Q: What chemical problem does this site pose for a binder?

A: The target, a DUF874 family protein from Helicobacter pylori, presents a long, mostly helical surface where nonpolar side chains lie among charged and polar ones. A binder has to cover the former without stranding the latter away from water. Every structure and binding outcome here is a prediction, with no measurement behind it.

Q: The target sequence is: MKLPKALNEATAGAALKYHIKRALERSHTISEFSKQLELSAKNAKFSNNTLKIIEELNNGVKQASEEIKEASKKSTEIKRDFSDTKLK

The starting minibinder is: MSLEEFLKETKGSSKSDRRFLSNFKRFLKGLAKDKSLHKEEVETFKESLKELFKELSKSSRKVSKAPLRAIKKVEKILERLSKEFSKEAKKS

In silico complex, binder last:
Amino acid sequence: MKLPKALNEATAGAALKYHIKRALERSHTISEFSKQLELSAKNAKFSNNTLKIIEELNNGVKQASEEIKEASKKSTEIKRDFSDTKLK
Amino acid sequence: MSLEEFLKETKGSSKSDRRFLSNFKRFLKGLAKDKSLHKEEVETFKESLKELFKELSKSSRKVSKAPLRAIKKVEKILERLSKEFSKEAKKS
């Protein structure tokens, strides 16, 4: 067993949690942007092609948010592994 | 949610997010007032969008590979949207 590996995994877990938090913040920002863009675009009489692309954006952001949430759940499981168990 | 509620309620949690939201809110205000897209605002929004994409991709790359594909699709959609905005700004 190597102490550098165990320490490196604990550091990786903290870094992973930090990046998940930032990714969730970014996805929330884009989600709010996409919702407001769609509302404004309907009032501004954007072309049908542009409105369709905005709809695709909403769907894509929704998918990205779900993937990040799933990664967040997985990150929580990884953190428990680091704190509760040691390398054998 | 209305534009006024969005402008009042939404706060960026980081300097990058606040800058993006500020530029986007200016963009929405201009659009709502004039019903048209202004070249300078479109360009400012495009640059802020590129920065947000880079930050989102960097954060997700360190999380896992699973969300990265979904975020890359969003990146492509936003590039297409940015081009359409530029075309619509020329019409007015």
């Amino acid at each position: 067993m190597k102490l550098p590996k165990a320490l490196n995994e604990a550091t990786a877990g903290a870094a992973l949690k930090y990046h998940i938090k930032r990714a969730l913040e970014r996805s929330h920002t884009i989600s709010e942007f996409s919702k407001q863009l769609e509302l404004s675009a309907k009032n501004a009489k954007f072309s049908n092609n542009t409105l369709k692309i905005i709809e695709e954006l909403n769907n894509g952001v929704k998918q990205a948010s779900e993937e990040i949430k799933e990664a967040s759940k997985k990150s929580t499981e990884i953190k428990r592994d680091f704190s509760d168990t040691k390398l054998k | 949610m209305s534009l006024e509620e969005f402008l009042k309620e939404t706060k960026g949690s980081s300097k990058s997010d606040r800058r993006f939201l500020s530029n986007f809110k200016r963009f929405l205000k201009g659009l709502a007032k004039d019903k048209s897209l202004h070249k300078e605002e479109v360009e400012t929004f495009k640059e802020s969008l590129k920065e947000l994409f880079k930050e989102l991709s960097k954060s997700s790359r360190k999380v896992s590979k699973a969300p990265l594909r979904a975020i890359k699709k969003v990146e492509k959609i936003l590039e297409r949207l940015s081009k359409e905005f530029s075309k619509e700004a020329k019409k007015s």

If each step builds on the running best and only improvements are kept, what happens with Leu81→Gln? This leucine in binder helix 4 rests against target Ile53 and Ile54. Which direction does the predicted affinity move?

A: Sharply downward. The binder can no longer be placed reliably on the target. The likely cause is a polar amide sitting where two isoleucines favor a nonpolar partner.

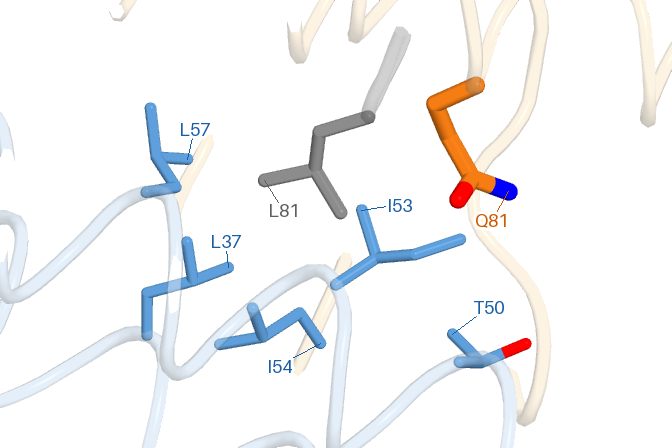
Leu81→Gln, with the old side chain gray, the new one orange, and target Leu37, Thr50, Ile53, Ile54 and Leu57 blue. In every panel, a dashed line is a polar contact in that particular model; the discussion ignores those that don't recur across predictions.

Q: Binder Asp17, in helix 2, forms a salt bridge with target Arg26 near the like-charged Glu25, while binder Lys62, in helix 3, touches target His19. In which direction do Asp17→Gly and Lys62→Glu together push modelled binding?

A: Downward. Gly17 has no lasting contact, Glu62 meets target Leu16, and binder Leu21 and Glu55 stop packing against target Thr29 and Arg26, respectively. Losing the salt bridge may matter, but the two changes cannot be separated.

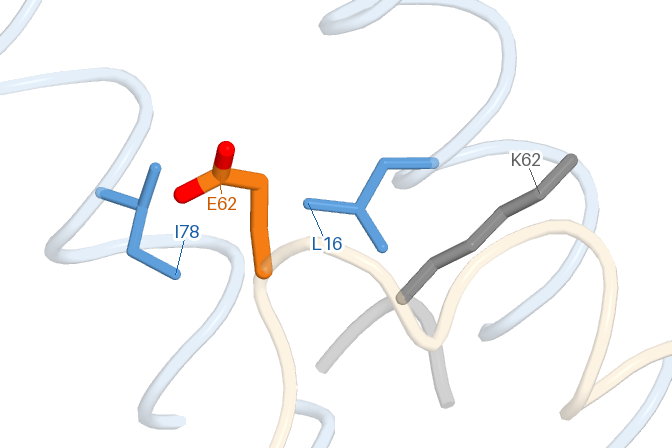
Lys62→Glu with target Leu16 and Ile78, the old binder superposed on the new pose.

Q: Binder Leu56, in helix 3, only grazes target Ala23, Arg26, Ser27 and Ile30. Can you tell me whether Leu56→His improves or worsens predicted binding?

A: Neither; it looks neutral. Histidine just brushes target Ala23. With such light contact beforehand, there is probably little to lose.

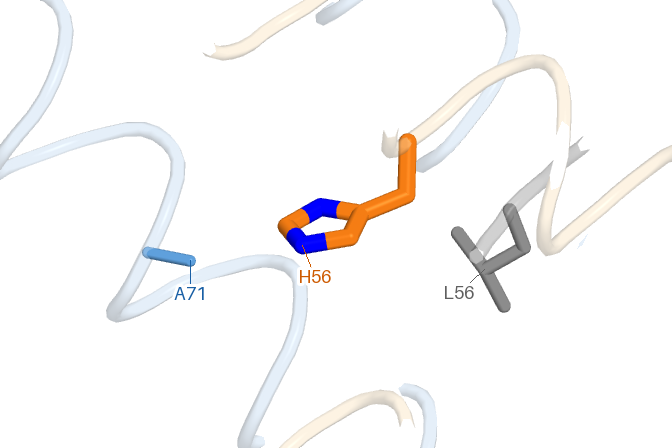
Leu56→His with target Ala71, the old binder superposed on the new pose.

Q: Binder Glu84, in helix 4, hydrogen-bonds to target Asn49 and lies against Ile53. Which direction does the computed affinity move with Glu84→Arg?

A: Far downward. Arginine touches target Thr50 instead. Elsewhere, binder Lys62 reaches target Leu16, and binder Glu55 stops packing against target Arg26. Arginine's side chain cannot accept a hydrogen bond as glutamate's does, which may explain the loss.

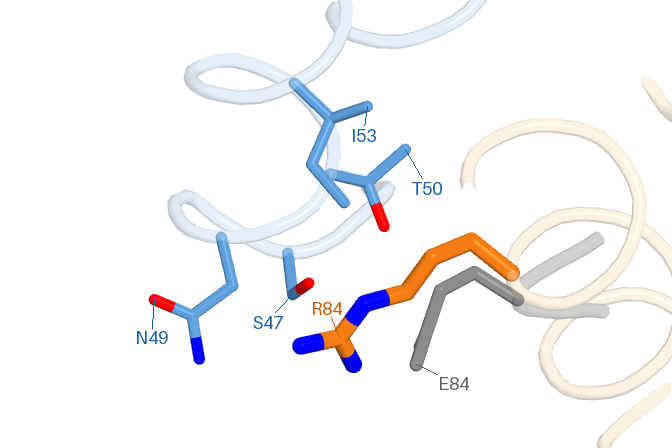
Glu84→Arg with target Ser47, Asn49, Thr50 and Ile53.

Q: Binder Ile77, also in helix 4, sits against target Glu56 and Leu57. In which direction does Ile77→Trp push predicted binding?

A: Downward. Tryptophan keeps both neighbors, but the salt bridge from binder Arg80 to target Glu56 disappears. The bulky ring plausibly disturbs that pair.

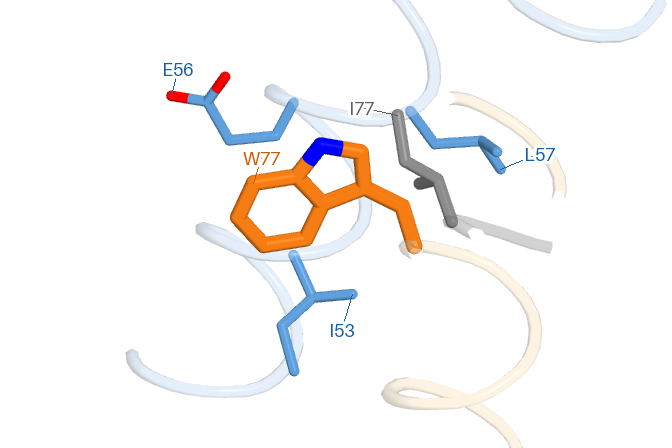
Ile77→Trp with target Ile53, Glu56 and Leu57.

Q: Binder Glu55, in helix 3, forms a salt bridge with target Arg22 and touches Arg26. Binder Glu88, in helix 4, lies against target Phe46 and hydrogen-bonds to Ser47 and Thr50. Do Glu55→Arg and Glu88→Pro improve or worsen expected binding?

A: They worsen it greatly, leaving no dependable bound arrangement. Arginine brings positive charge toward two target arginines, while proline removes a hydrogen-bonding side chain and may distort the helix. Either could be responsible.

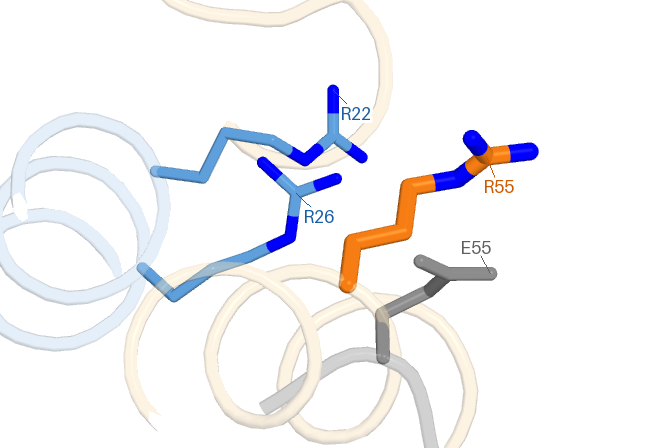
Glu55→Arg with target Arg22 and Arg26, the variant superposed on the earlier design's pose.

Q: In binder helix 2, Leu21 contacts target Thr29, and Leu28 contacts target Gln36. Which direction does the predicted affinity move with Leu21→Glu and Leu28→Val?

A: Downward. Glu21 only skims Thr29, while Val28 keeps Gln36. The binder shifts, bringing its Phe6 and Thr10 onto target Tyr18 and its Ser16 into a hydrogen bond with target Arg26. Reduced nonpolar surface on helix 2 may be why, though neither change is isolated.

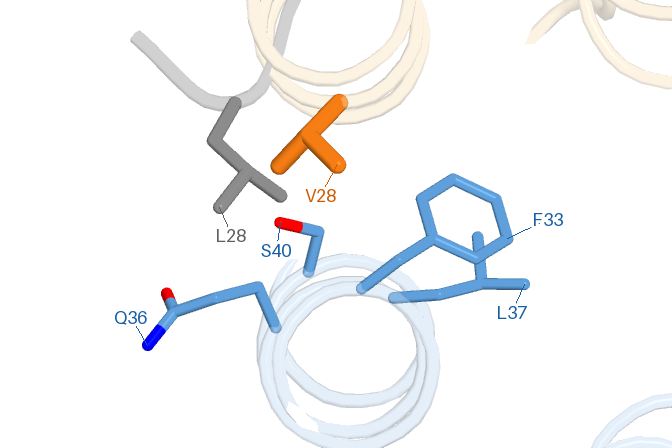
Leu28→Val with target Phe33, Gln36, Leu37 and Ser40.

Q: Binder Ser16, in helix 2, grazes target Arg26, and binder Leu81 still rests against target Ile53 and Ile54. In which direction do Ser16→Glu and Leu81→Met push modelled binding?

A: Upward, so both enter the running best. Met81 keeps the isoleucines and also reaches target Leu37 and Leu57, whereas Glu16 has no stable partner. Binder Met1 gains target Glu32 and binder Pro67 gains target Ala71, while binder Leu21 leaves target Thr29. Methionine is flexible and, unlike glutamine, nonpolar, so it may fit this patch well, but the credit belongs to the pair.

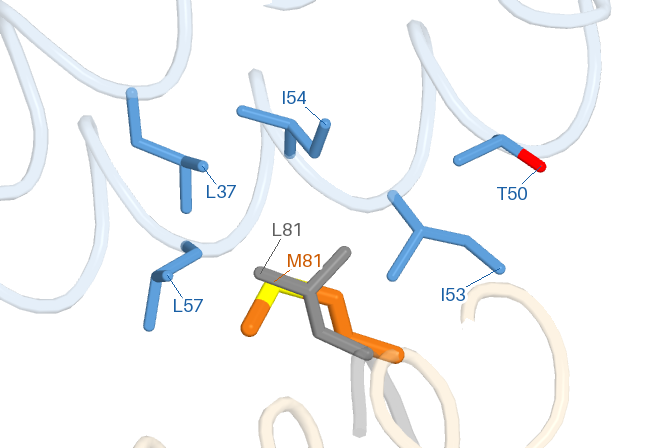
Leu81→Met with target Leu37, Thr50, Ile53, Ile54 and Leu57.

Q: Binder Ser59, in helix 3, now touches target Arg22 and Ala23 and hydrogen-bonds to Arg26. Can you tell me whether Ser59→Thr improves or worsens predicted binding?

A: Worsens it. Threonine lies against target Leu16 and His19 instead. Other contacts rearrange: binder Glu16 pairs with target Arg22, but binder Leu37 leaves target Phe46. The added methyl group may not fit where serine sits.

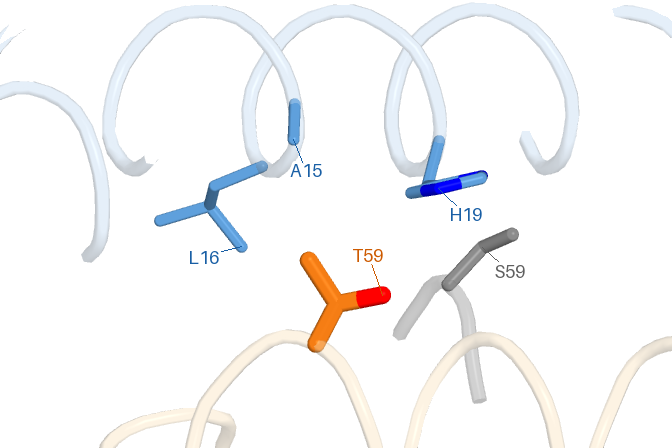
Ser59→Thr with target Ala15, Leu16 and His19, the old binder superposed on the new pose.

Q: Ser13, in a binder loop, hydrogen-bonds to target Glu25. Which direction does the computed affinity move with Ser13→Lys?

A: Downward. Lysine hardly reaches Glu25 despite their opposite charges. Binder Phe20 and Phe45 gain target Ile30, but binder Leu3 and Phe6 lose contacts with target Gln36. A short hydroxyl side chain probably suits this spacing better.

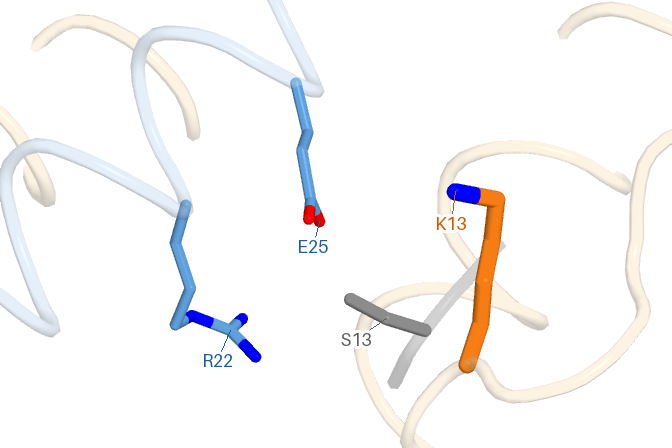
Ser13→Lys with target Arg22 and Glu25.

Q: Lys35, in another binder loop, rests on target Ala44. In which direction does Lys35→Ile push predicted binding?

A: Steeply downward, with no trustworthy placement of the binder. The old contact alone does not explain so large an effect; a branched side chain might alter the loop's shape.

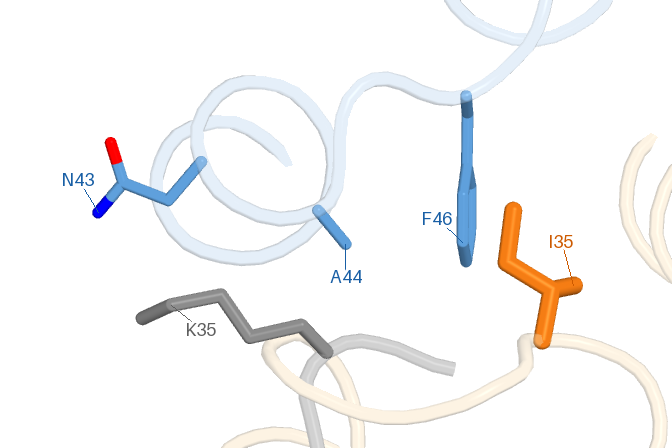
Lys35→Ile with target Asn43, Ala44 and Phe46, the variant superposed on the earlier design's pose.

Q: Binder Val74, in helix 4, lies over target Gly60 and Val61. Does Val74→Leu improve or worsen modelled binding?

A: Improves it, and Leu74 joins the running best. It keeps the same partners, while binder Leu56 gains target Ser27 and binder Leu78 loses target Leu57. Glycine leaves a hollow on a helix surface, which the longer leucine may fill more completely.

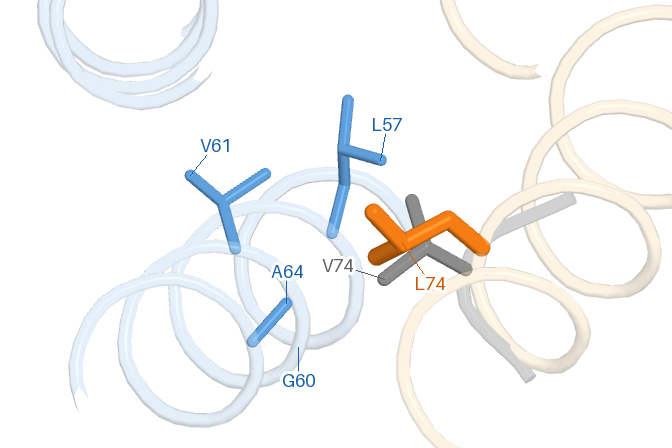
Val74→Leu with target Leu57, Gly60, Val61 and Ala64.

Q: Binder Glu84 now hydrogen-bonds to target Asn49 and touches Thr50 and Ile53. Which direction does the predicted affinity move with Glu84→Gln?

A: Downward. Glutamine keeps the packing, but its hydrogen bond goes to Thr50. Since arginine also loses the Asn49 bond, this position seems to favor the carboxylate itself.

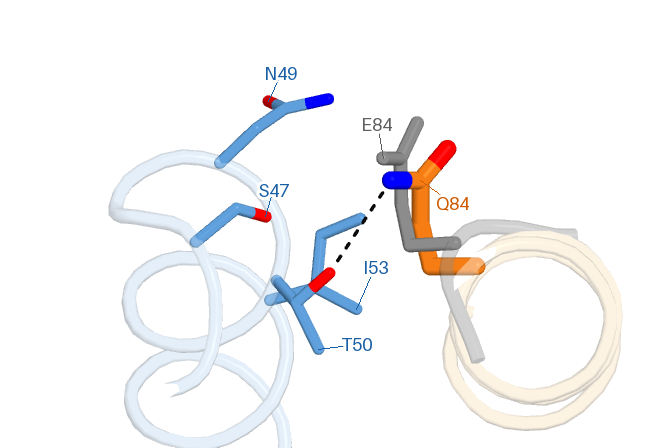
Glu84→Gln with target Ser47, Asn49, Thr50 and Ile53.

Q: Thr10, in a binder loop, lightly brushes target Thr29. In which direction does Thr10→Val push expected binding?

A: Nowhere; it stays about level. Valine settles more firmly against Thr29, but so small a contact apparently adds little. The running best keeps threonine.

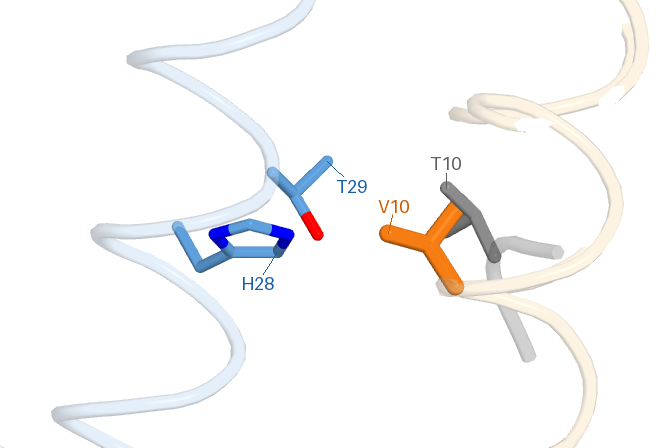
Thr10→Val with target His28 and Thr29.

Q: Binder Phe6, in helix 1, nestles against target Glu32, Phe33 and Gln36. Can you tell me whether Phe6→Tyr improves or worsens predicted binding?

A: Worsens it greatly. Tyrosine finds no lasting contact, and the backbone hydrogen bonds linking binder Met1 and Leu3 to target Gln36 vanish, although binder Phe27 gains target Phe33 and Leu37. The site probably cannot accommodate the added hydroxyl.

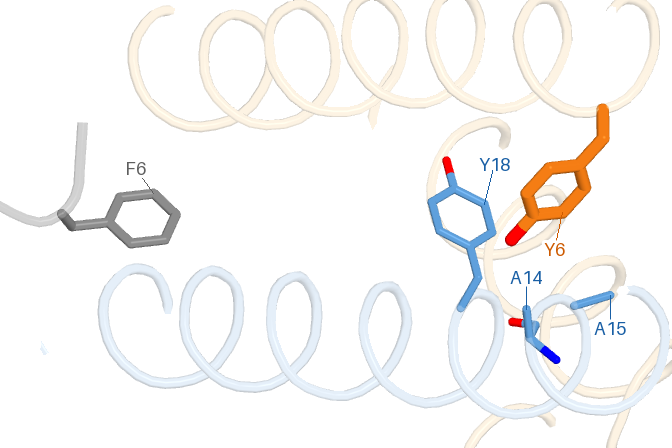
Phe6→Tyr with target Ala14, Ala15 and Tyr18, the old binder superposed on the new pose.

Q: Binder Glu41, in helix 3, has no regular target partner, and binder Ala66, in helix 4, grazes target Glu67. Which direction does the computed affinity move with Glu41→Ala and Ala66→Lys?

A: Far downward. Ala41 remains unengaged, and Lys66 lies against Glu67. The binder shifts, its Phe20 meeting target Thr29 and Phe33 while its Met1 and Leu3 lose their bonds to target Gln36. Contacts at the changed positions do not explain this.

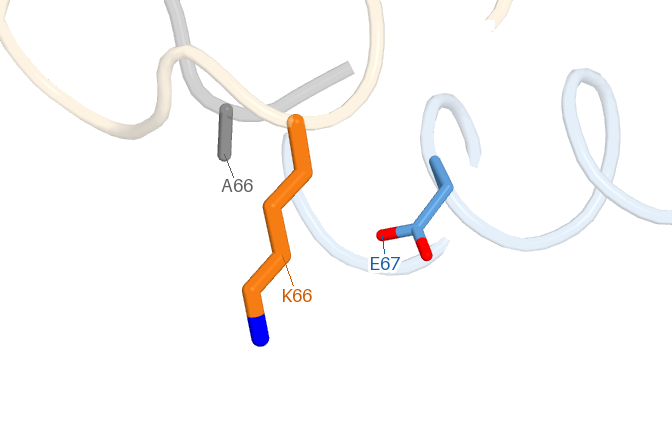
Ala66→Lys with target Glu67.

Q: Take Phe6→Lys with Ala66→Lys, replacing the binder ring that touches target Glu32, Phe33 and Gln36 and the alanine beside target Glu67. In which direction do they push modelled binding?

A: Sharply downward. Lys6 forms a salt bridge with Glu32 and Lys66 touches Glu67, but binder Met1 and Leu3 again lose their bonds to Gln36. As with tyrosine, a polar group may be a poor substitute at position 6, though Lys66 could share the blame.

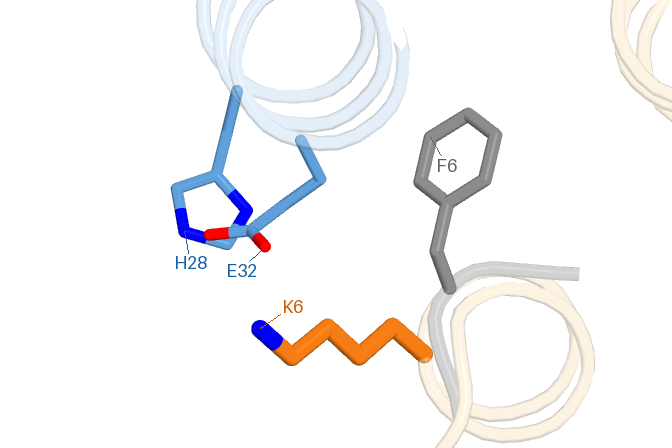
Phe6→Lys with target His28 and Glu32, the old binder superposed on the new pose.

Q: Binder Leu49, in helix 3, skims target Phe33, as binder Ala66 does target Glu67. Do Leu49→Val and Ala66→Lys improve or worsen predicted binding?

A: They worsen it. Val49 loses touch with the target, and Lys66 only brushes Glu67. Despite some gains elsewhere, binder Leu56 leaves target Ser27 and Ile68, and binder Val63 loses its backbone hydrogen bond to target Ser75. Lys66 is a suspect, recurring in three setbacks, but none of them isolates it.

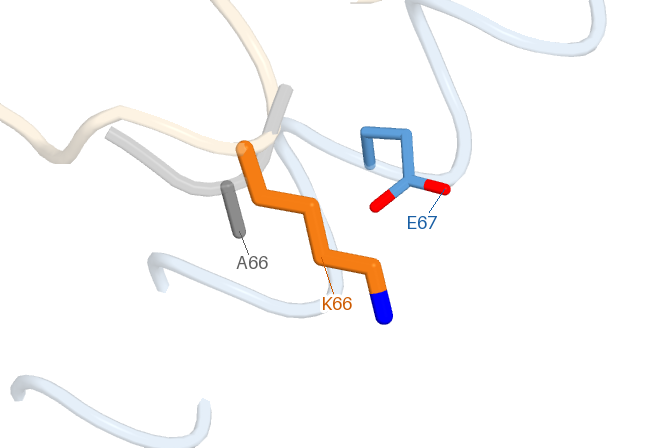
Ala66→Lys with target Glu67.

Q: His38, in a binder loop, makes no consistent contact with the target. Which direction does the predicted affinity move with His38→Val?

A: Nowhere; it stays put. Valine makes none either, so the position probably lies outside the interface.

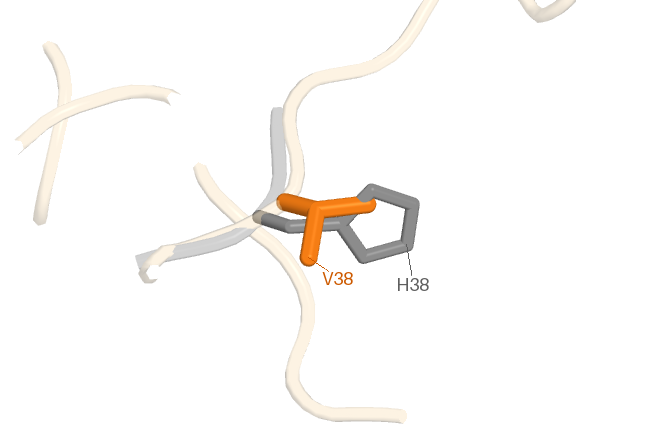
His38→Val, with no target residue near enough to draw.

Q: Where does that leave the design?

A: The overall best carries Ser16→Glu, Val74→Leu and Leu81→Met. It is predicted to bind far better than the start, with a confidently modelled interface.

Its sequence is: MSLEEFLKETKGSSKEDRRFLSNFKRFLKGLAKDKSLHKEEVETFKESLKELFKELSKSSRKVSKAPLRAIKKLEKILERMSKEFSKEAKKS

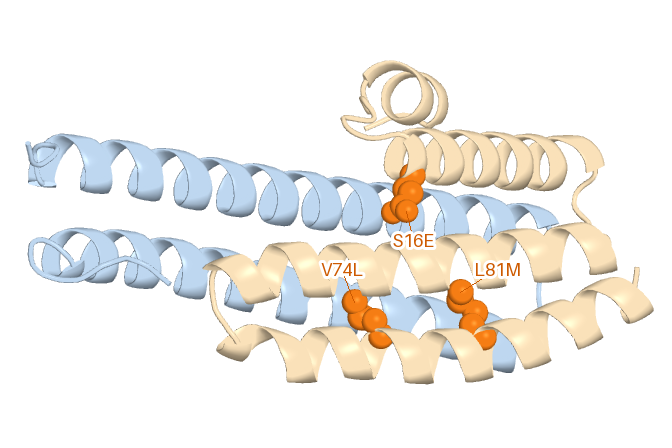
The whole final complex, with the target pale blue, the binder pale orange and side chains that differ from the start as orange spheres.

Q: What does this target want from a binder?

A: The predictions favor a long nonpolar face with well-matched polar groups beside it. On binder helix 4, that means leucine at 74 over target Gly60 and Val61, isoleucine rather than tryptophan at 77, and a nonpolar residue such as methionine at 81 against target Ile53 and Ile54. Around target Phe33, they favor phenylalanine at binder position 6. Binder Phe24, Leu28 and Phe45 also cover that ring, and binder Phe85 covers target Phe46, though no step isolates their roles.

Among polar binder residues, the predictions favor glutamate at 84 for target Asn49, serine at 13 and 59, and lysine at 35. The best design also keeps binder Asp17 and Glu55 beside target Arg26, and binder Glu88 bonded to target Ser47 and Thr50, although the evidence for these comes from paired changes.

They disfavor polar groups at binder positions 6 and 81, removing or reversing the interface's negative charges, and extra bulk at 59 or 77. Lysine at 66 deserves caution, as does any new contact gained at the cost of the backbone hydrogen bonds to target Gln36.